# Designing a minibinder against a Streptomyces NucA/NucB domain

The target is a NucA/NucB deoxyribonuclease domain-containing protein from Streptomyces.

Target sequence: MRLPGFAPTFSLSHTDPKVNESATHIADAQRAITGHPGASTPLHRITDERTISKHRSAMCGRSHAPSGKDCDEYPFAATKEGGNPRRGSIRVISAGDNRTADALLGSCYKSQRVLNSDAYYVHIK

Starting binder sequence: MVEARVREEDGRVRVTLTNAEIASATYDDELEVAHVEAPRGTSGRAFEIEGPVRRMRLVEATDDAVVFEVEVDDPEIREVPPSLA

Folding the sequences together gives this model.
């Protein structure tokens, strides 16, 4: 159980060329969406693969296969807040950037012990 | 230069963006405005689709074009200045 007011933060840098497209998308989405999800209000991780797949399909579809590009979603598909067709952001970004950011998120979940249903924040620096 | 086509048909708005480096769509049902854009400085294109959107999704992303679809009845659609890219 995680104590209130002690939720981990996943951070990305918009000046890091490996993830700058992902970081920029997240910052833009946090600014544009009411409640500033991940910044002012926490996201909640989900681990159920079927639910994550449903969230991704709702926003990005499933047959999309652009050359060198990925469909990026915010809030992330692996969150309770993700996959909402009436509140969210989609951006087509380079696949390498997207995969690097996803790997860093996974590392954050592991190192900061963010478990299923745990709250966390996303900070773009 | 970003090329854009906007088609409204049968409760759907399709925005096709070609020659785009980045393309995005954002919707917030509290504001009832979908913002669809391909920023590229002053050469970018952006559109607002005002209405109660039921669903917004990416329907195609290829080397040639990115297509977003917004399911909405009787929307107001306008081209707006693109955001910073």
């Amino acid at each position: 159980m995680r104590l209130p007011g002690f939720a981990p933060t996943f951070s990305l840098s918009h000046t890091d060329p490996k993830v700058n497209e992902s970081a920029t998308h997240i910052a833009d989405a946090q600014r544009a969406i009411t409640g500033h999800p991940g910044a002012s209000t926490p996201l909640h991780r989900i681990t159920d693969e079927r639910t994550i797949s449903k969230h991704r399909s709702a926003m990005c579809g499933r047959s999309h296969a652009p050359s060198g590009k990925d469909c990026d979603e915010y809030p992330f598909a692996a969150t309770k807040e993700g996959g909402n067709p009436r509140r969210g952001s989609i951006r087509v970004i380079s696949a390498g950037d997207n995969r690097t950011a996803d790997a860093l998120l996974g590392s954050c979940y592991k190192s900061q012990r963010v478990l299923n249903s745990d709250a966390y924040y996303v900070h773009i620096k | 230069m970003v090329e854009a086509r906007v088609r409204e048909e049968d409760g759907r708005v399709r925005v096709t963006l070609t020659n785009a480096e980045i393309a995005s769509a954002t919707y917030d049902d509290e504001l009832e405005v979908a913002h669809v854009e391909a920023p590229r400085g002053t050469s970018g294109r952006a559109f607002e689709i005002e209405g109660p959107v039921r669903r917004m999704r990416l329907v195609e992303a290829t080397d040639d074009a990115v297509v977003f679809e917004v399911e909405v009845d009787d929307p107001e659609i306008r081209e707006v200045p693109p955001s910073l890219a």

All structures and outcomes described here are computational predictions, and binding has not been measured.

## The binder's strand 3 and its surroundings

Step 1 mutates the binder's Ser24 to Asp, Thr26 to Tyr and Asp28 to Asn in strand 3, and Arg55 to Phe in strand 6. The variant is predicted to bind much more weakly than the parent sequence, meaning the best design so far. In the parent, Thr26 hydrogen-bonds to target Ser89, while Asp28 hydrogen-bonds to target Thr34 and forms a salt bridge with target Arg87. Added bulk and lost charge could disrupt this patch, but the variant cannot be placed reliably, so the cause is uncertain. It is discarded.

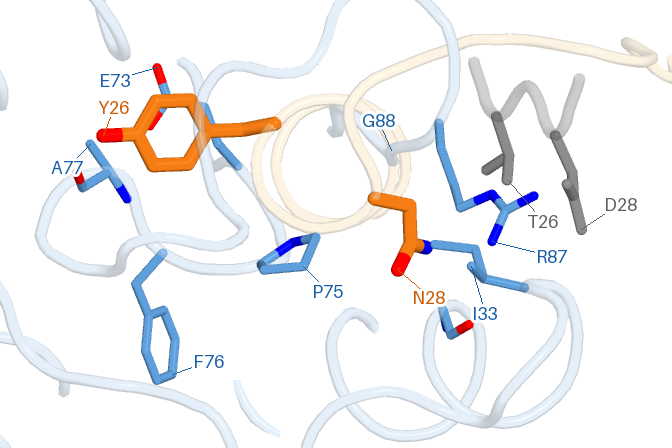
Thr26 to Tyr and Asp28 to Asn, overlaid on the parent pose near target Ile33, Arg87 and Gly88, with old side chains gray, new ones orange and target residues blue. Throughout, dashed lines are the polar contacts of just the one model drawn; the description keeps to bonds found in a majority of the models.

Step 2 changes Asp29 to Leu and Glu30 to Lys in the loop after strand 3. Predicted binding is much weaker. Asp29 loses its salt bridges to target Arg86 and Arg87 and its backbone hydrogen bond to Arg86, leaving a leucine resting against Arg87. Lys30 still meets target Thr34 but cannot pair with Arg87 as the glutamate does. A loop stripped of negative charge probably suits these arginines poorly.

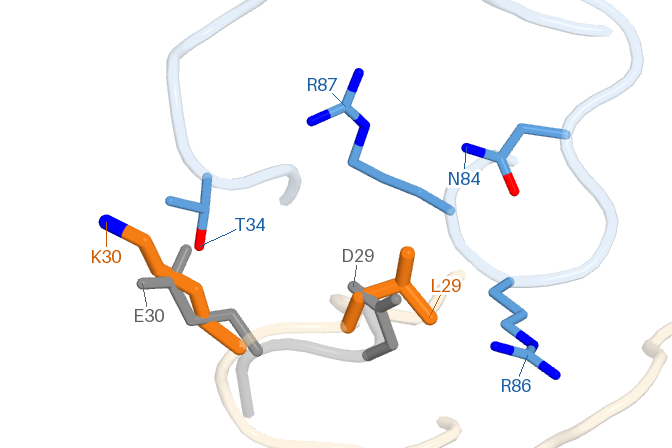
Asp29 to Leu and Glu30 to Lys beside target Thr34, Arg86 and Arg87.

Step 3 combines Ser24 to Tyr, Ala25 to Leu, Arg54 to Lys and Arg55 to Lys, and the result is predicted to bind more weakly. Position 24 still lies against target Arg91, and position 25 keeps its backbone bond to target Ile90. On strand 6, Lys55 largely withdraws from target Pro85, although binder Met56 gains contacts there and nearby. These mixed changes do not clearly explain the loss.

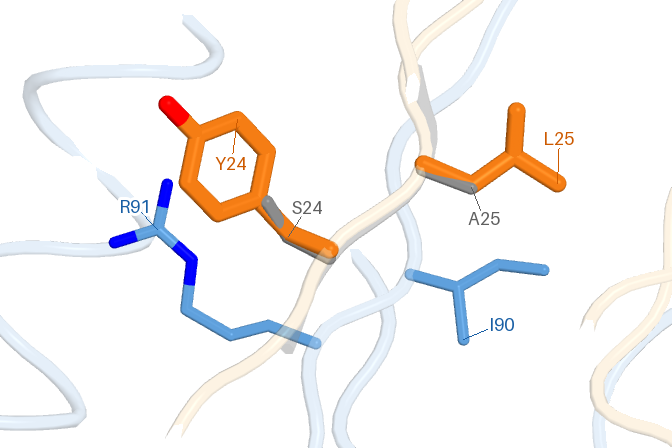
Ala25 to Leu and Ser24 to Tyr with target Ile90 and Arg91.

In step 4, Ala25 to Ile, Thr26 to His, Tyr27 to Asp and Ala61 to Ile give a design expected to bind much more weakly. The parent's Ala25 and Tyr27 pair through their backbones with target Ile90 and Gly88, as neighbors in a β-sheet do, while Ala61 on strand 6 only grazes the target. No dependable complex emerges for the variant. Replacing consecutive side chains along the paired strand may disturb its fit, but no single mutation can be blamed.

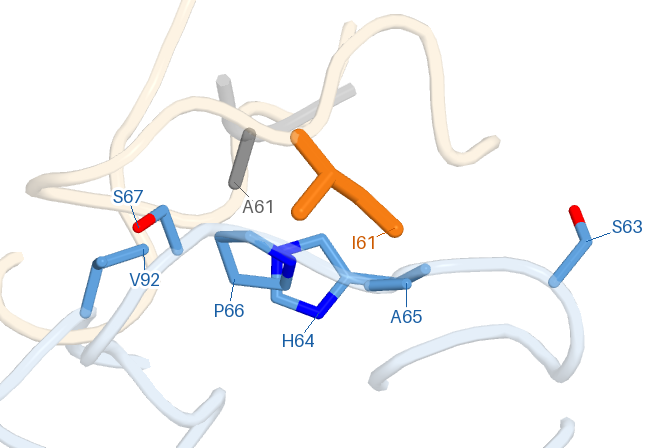
Ala61 to Ile, overlaid on the parent pose near target His64, Ala65, Pro66 and Val92.

Step 5 introduces Tyr27 to Phe, Asp28 to Asn, Glu30 to Ile and Arg55 to His. This variant is predicted to bind much more weakly. Phe27 preserves the tyrosine's contacts, and His55 finds a hydrogen bond to the backbone of target Ala58. However, positions 28 and 30 both lose their salt bridges to target Arg87, and Asn28 does not retain the hydrogen bonds to target Thr34. Neutralizing this acidic patch is a plausible cause.

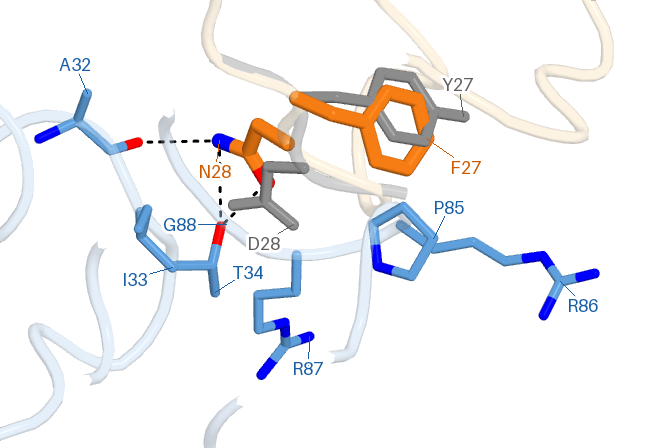
Asp28 to Asn and Tyr27 to Phe among target Thr34, Arg86, Arg87 and Gly88.

Step 6 pairs Glu30 to Lys with Arg57 to Val, and the design is predicted to bind more tightly. Val57 on strand 6 takes over the arginine's contact with target Met59, a nonpolar partner that may favor a compact hydrophobic residue; valine also suits β-strands. Lys30 stays against target Thr34 without the salt bridge to target Arg87. The credit cannot be divided, but the tolerance of Lys30 suggests that losing Asp29 is the larger problem in step 2. Both mutations enter the parent sequence.

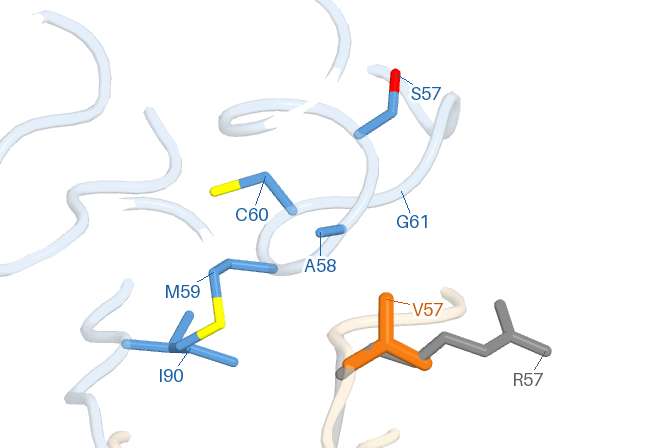
Arg57 to Val next to target Ala58, Met59 and Cys60.

## The surface around target Lys69, Arg91 and Val92

Step 7 shortens binder Glu21 to Asp, leaving predicted binding about the same. Both residues use their backbone to hydrogen-bond with target Lys69, which probably explains why side-chain length matters little at this end of strand 3. The parent sequence keeps Glu21.

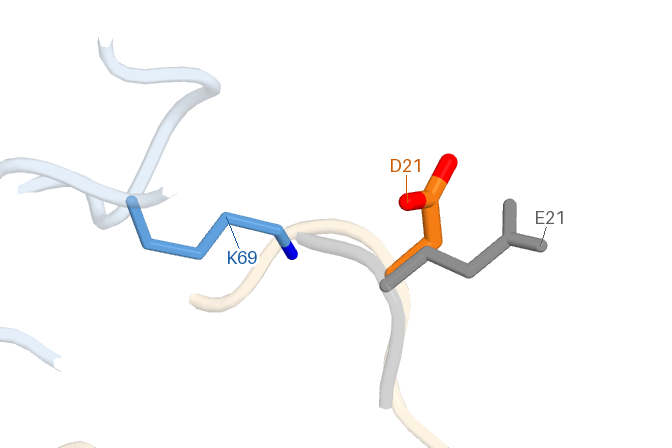
Binder Glu21 to Asp beside target Lys69.

With Ser24 to Lys, step 8 yields a binder predicted to bind more weakly. Like the serine, the lysine lies against target Arg91, but it brings a positive charge next to another. Binder Ile22 loses its contact with that arginine and binder Glu21 its bond to target Lys69, although Tyr27 gains contacts farther along the strand. Charge repulsion plausibly loosens this end of the interface.

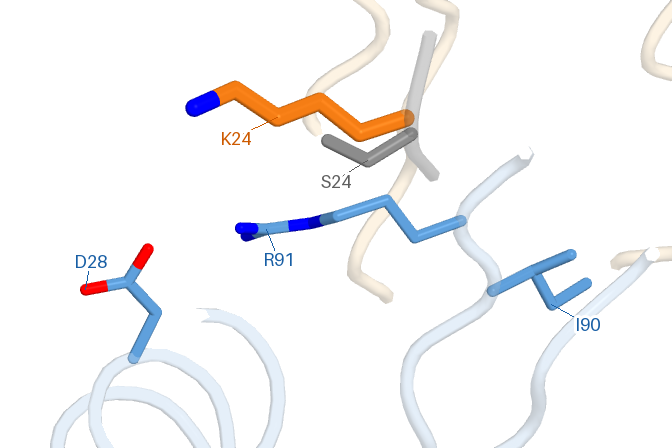
Ser24 to Lys near target Asp28, Ile90 and Arg91.

Step 9 enlarges Ala23 to Met and Ala25 to Leu. The modelled complex is much weaker. The backbone bonds to target Val92 and Ile90 survive, and the new side chains touch those same residues. Meanwhile, binder Met56 loses contact with target Ile90, and binder Glu21 loses its bond to target Lys69. The extra bulk may displace existing packing, so a new hydrophobic contact is not necessarily a gain.

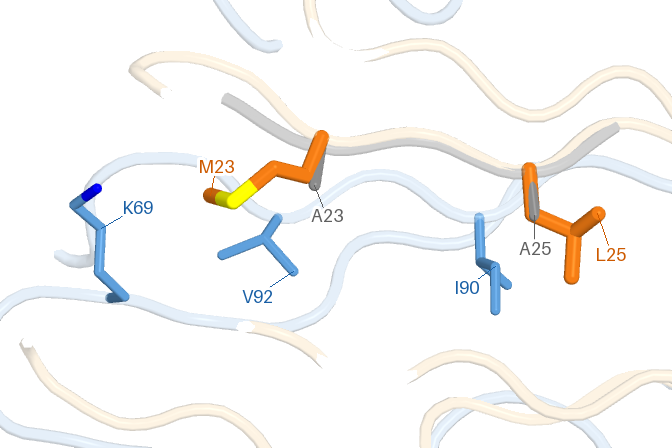
Ala23 to Met and Ala25 to Leu with target Lys69, Ile90 and Val92.

## The binder's strand 6 and its partners

Step 10 changes Leu58 to Pro and Val59 to Met, and the variant is expected to bind much more weakly. Leu58 makes a backbone hydrogen bond with target Met59 and nestles against target Cys60, Cys71 and Val92. Proline, which lacks an amide hydrogen, loses that bond and the Val92 contact. It picks up a backbone bond to target Ser63 as position 59 gives one up. Loss of the leucine anchor is the likely explanation, though neither mutation is tested alone.

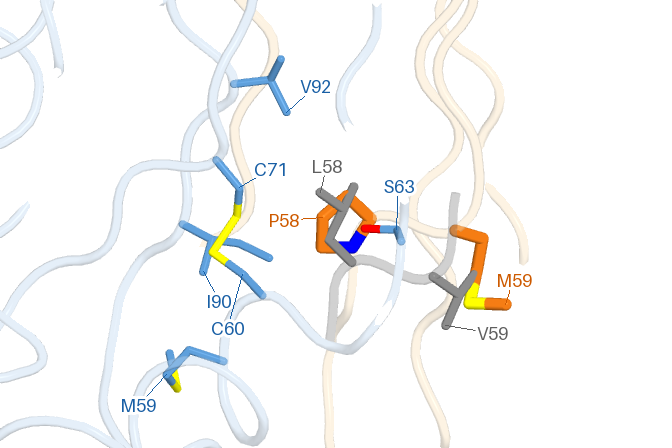
Leu58 to Pro and Val59 to Met near target Met59, Ser63, Cys71 and Val92.

Step 11 makes the single mutation Ala61 to Leu. The design is predicted to bind more tightly. Where the parent's alanine touches only target Pro66, leucine reaches target Lys69, Asp70 and Val92, apparently filling space that a methyl group leaves open. Binder Ile22 also gains contacts with target Glu21 and Ile93. Leu61 joins Lys30 and Val57 in the parent sequence.

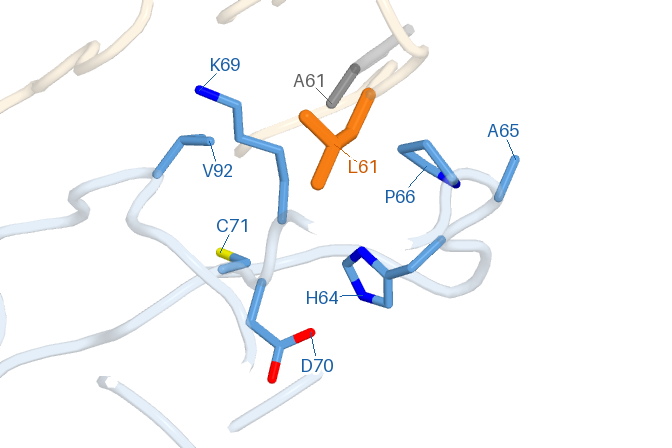
Ala61 to Leu among target Pro66, Lys69, Asp70 and Val92.

Step 12 applies Ala23 to Asp, Asp28 to Gln, Asp29 to Glu and Leu61 to Thr. Much weaker binding is predicted, with no trustworthy placement on the target. Judging from the parent, Asp23 would put a charge beside the target's nonpolar Val92, Gln28 would forfeit the salt bridge to target Arg87, and Thr61 would offer less hydrophobic surface than leucine. Any of these could contribute.

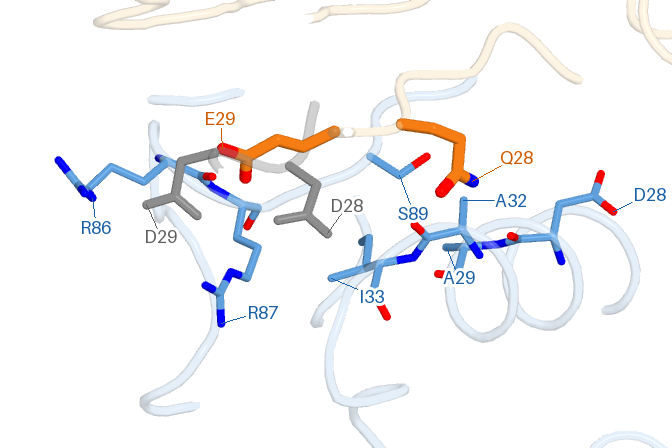
Asp28 to Gln and Asp29 to Glu, overlaid on the parent pose near target Ile33, Arg86 and Arg87.

In step 13, the mutations are Arg55 to Tyr, Met56 to Ile, Asp63 to Glu and Leu84 to Ala. Together they are predicted to weaken binding greatly. Positions 55 and 63 remain peripheral, and Ile56 keeps the contact with target Ile90 while adding target Met59. Shortening Leu84, in the binder's terminal loop, removes its contact with target Asp28. Binder Leu61 also leaves target Asp70, and binder Lys30 approaches the like charge of target Arg87. These shifts may add up, but do not clearly account for so large an effect.

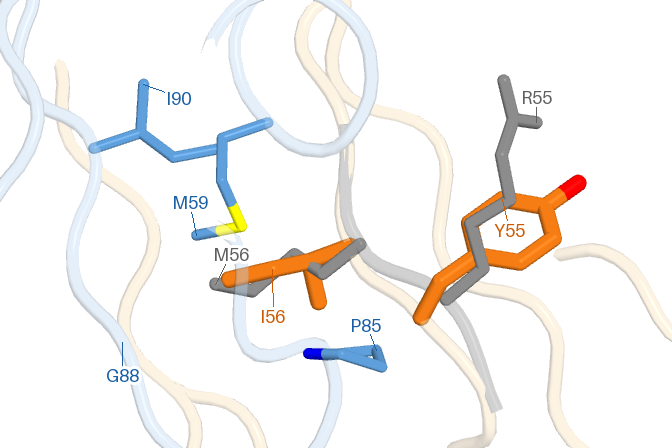
Met56 to Ile and Arg55 to Tyr with target Met59, Pro85, Gly88 and Ile90.

Step 14 brings together Lys30 to Ile, Val57 to Tyr, Leu61 to Ile and Thr62 to Ile. The variant is predicted to bind much more weakly. Ile61 keeps target Val92 but misses target Lys69 and Asp70, and Tyr57 keeps target Met59 but loses target Ala58. Ile30 adds a contact with target Arg87, while position 62 has no consistent partner in either form. Isoleucine branches closer to the backbone than leucine and may fit position 61 less well, although the other mutations could share the blame.

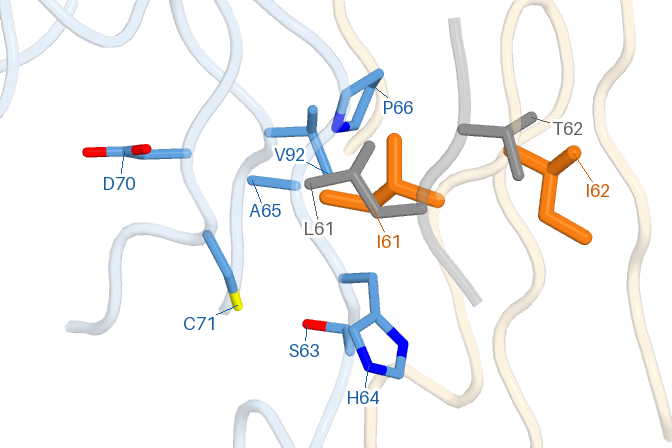
Leu61 to Ile and Thr62 to Ile near target His64, Pro66, Asp70 and Val92.

## The two contact strands and their adjoining loops

Step 15 mutates Ile22 to Thr, Tyr27 to Phe, Asp29 to Glu and Arg55 to Trp, and computed binding is weaker. Thr22 trades contacts with target Glu21, Arg91 and Ile93 for a hydrogen bond to the backbone of target Val92. Phe27 behaves like the tyrosine, and Trp55 settles against target Pro85. Position 29 switches its salt bridge from target Arg87 to Arg86, while binder Asp28 also releases Arg87. That loss of charge pairing, or binder Leu58 slipping off target Cys60 and Val92, may outweigh the gains.

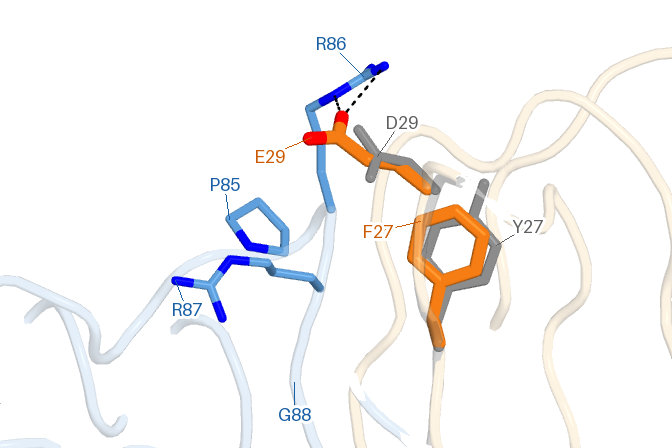
Tyr27 to Phe and Asp29 to Glu alongside target Pro85, Arg86, Arg87 and Gly88.

Step 16 tests Ile22 to Leu with Lys30 to His. Predicted affinity is essentially unchanged. His30 touches target Thr34 as the lysine does, whereas Leu22 only skims the target and binder Ser24 loses its hydrogen bonds to target Ile90 and Arg91. This edge of the interface seems to tolerate some rearrangement. Neither mutation is kept.

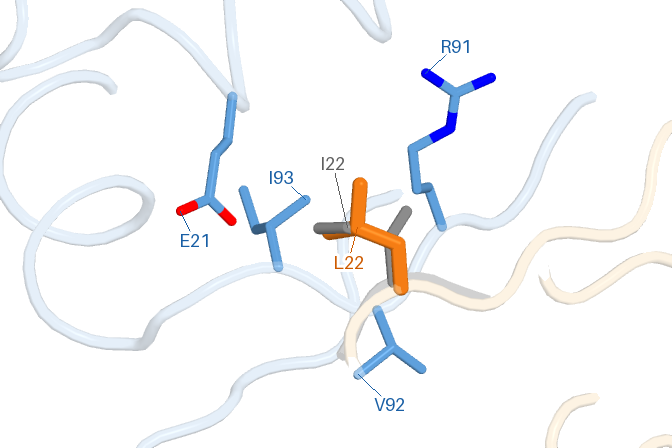
Ile22 to Leu near target Glu21, Arg91, Val92 and Ile93.

Step 17 introduces Ala25 to Lys, Leu58 to Glu, Leu61 to Arg and Asp63 to Glu. The design is expected to bind much more weakly, and its position on the target is unresolved. In the parent, both leucines meet target Val92 and Ala25 pairs with target Ile90. Burying charges against this nonpolar surface would probably be costly, because they must shed water to fit.

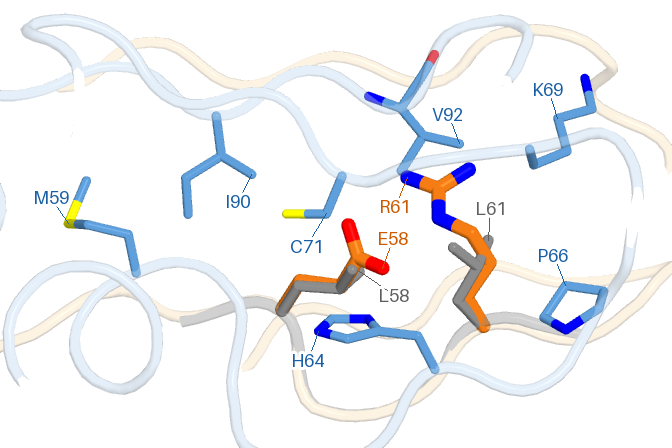
Leu58 to Glu and Leu61 to Arg, overlaid on the parent pose near target Met59, Cys71, Ile90 and Val92.

Step 18 combines Ala20 to Ile, Pro39 to Arg, Asp63 to Glu and Asp73 to Pro. The variant is predicted to bind more tightly. Loop positions 20 and 63 remain at the fringe, with Ile20 brushing target Lys69 and Glu63 brushing target Ser67 and Lys69. Position 39 in strand 4 and loop position 73 make no lasting target contact. Elsewhere, binder Ala23, Ala25 and Val57 gain contacts with target Val92, Ile90 and Cys60, respectively, while binder Ile22 loses some of its own. The mutated residues' contacts do not explain the gain, which may be indirect. All four mutations are carried forward.

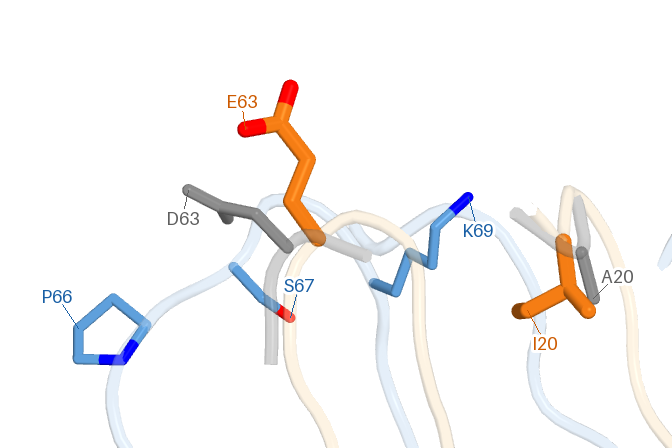
Asp63 to Glu and Ala20 to Ile near target Pro66, Ser67 and Lys69.

Step 19 tests Asp29 to Glu alone, and the variant is predicted to bind about as tightly as its parent. Glu29 keeps the backbone bond to target Arg86 and the salt bridge to target Arg87, and adds a salt bridge to Arg86. Binder Asp28 loses its own pairing with Arg87, so the changes may cancel. The parent sequence retains Asp29.

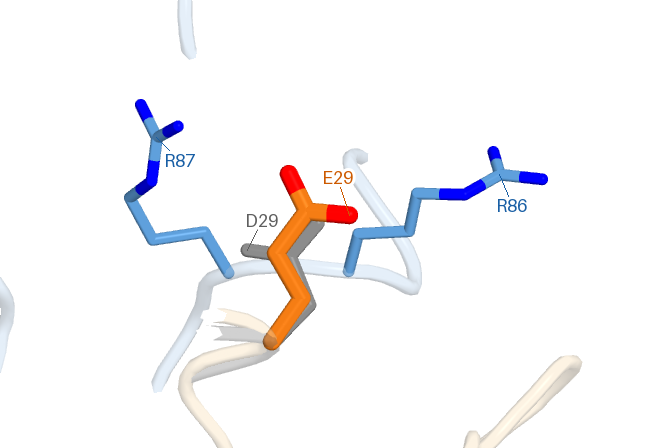
Asp29 to Glu beside target Arg86 and Arg87.

## The whole interface

The best design comes from step 18 and is predicted to bind much more tightly than the starting binder, with a confidently modelled interface. It carries Ala20 to Ile, Glu30 to Lys, Pro39 to Arg, Arg57 to Val, Ala61 to Leu, Asp63 to Glu and Asp73 to Pro.

Final binder sequence: MVEARVREEDGRVRVTLTNIEIASATYDDKLEVAHVEARRGTSGRAFEIEGPVRRMVLVELTEDAVVFEVEVPDPEIREVPPSLA

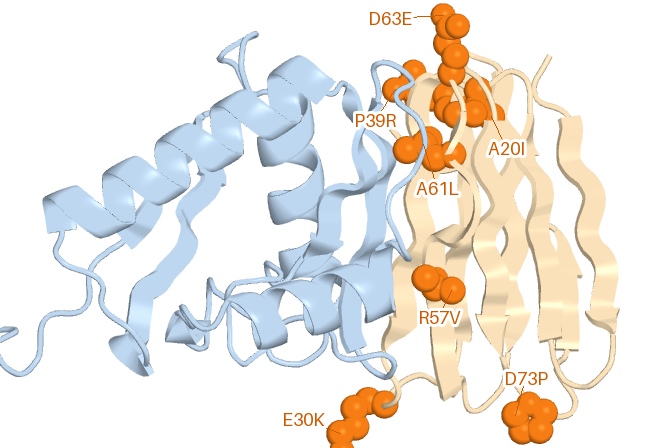
The final complex, with the target pale blue, the binder pale orange and side chains that differ from the start shown as orange spheres.

The predictions favor a binder whose positions 23, 25, 27 and 29 pair through the backbone with target Val92, Ile90, Gly88 and Arg86. The favored strand has small side chains at 23 to 25, threonine at 26 and an aromatic ring at 27. Acidic residues at 28 and 29 complement target Thr34, Arg86 and Arg87, with either Asp or Glu serving at 29. Position 30 need not be acidic.

On strand 6, the predictions favor hydrophobic side chains: Met56 against target Ile90, Val57 against target Met59, and Leu58 and Leu61 around target Val92, supported by binder Val66 and Phe68. Leu61 is the only gain traced to a single mutation, and lysine at 24, beside target Arg91, is the only loss so traced. Besides that lysine, the combined mutations suggest avoiding bulk at 23 and 25, loss of negative charge at 28 or 29, proline at 58, and charged or β-branched replacements for the leucines that meet target Val92.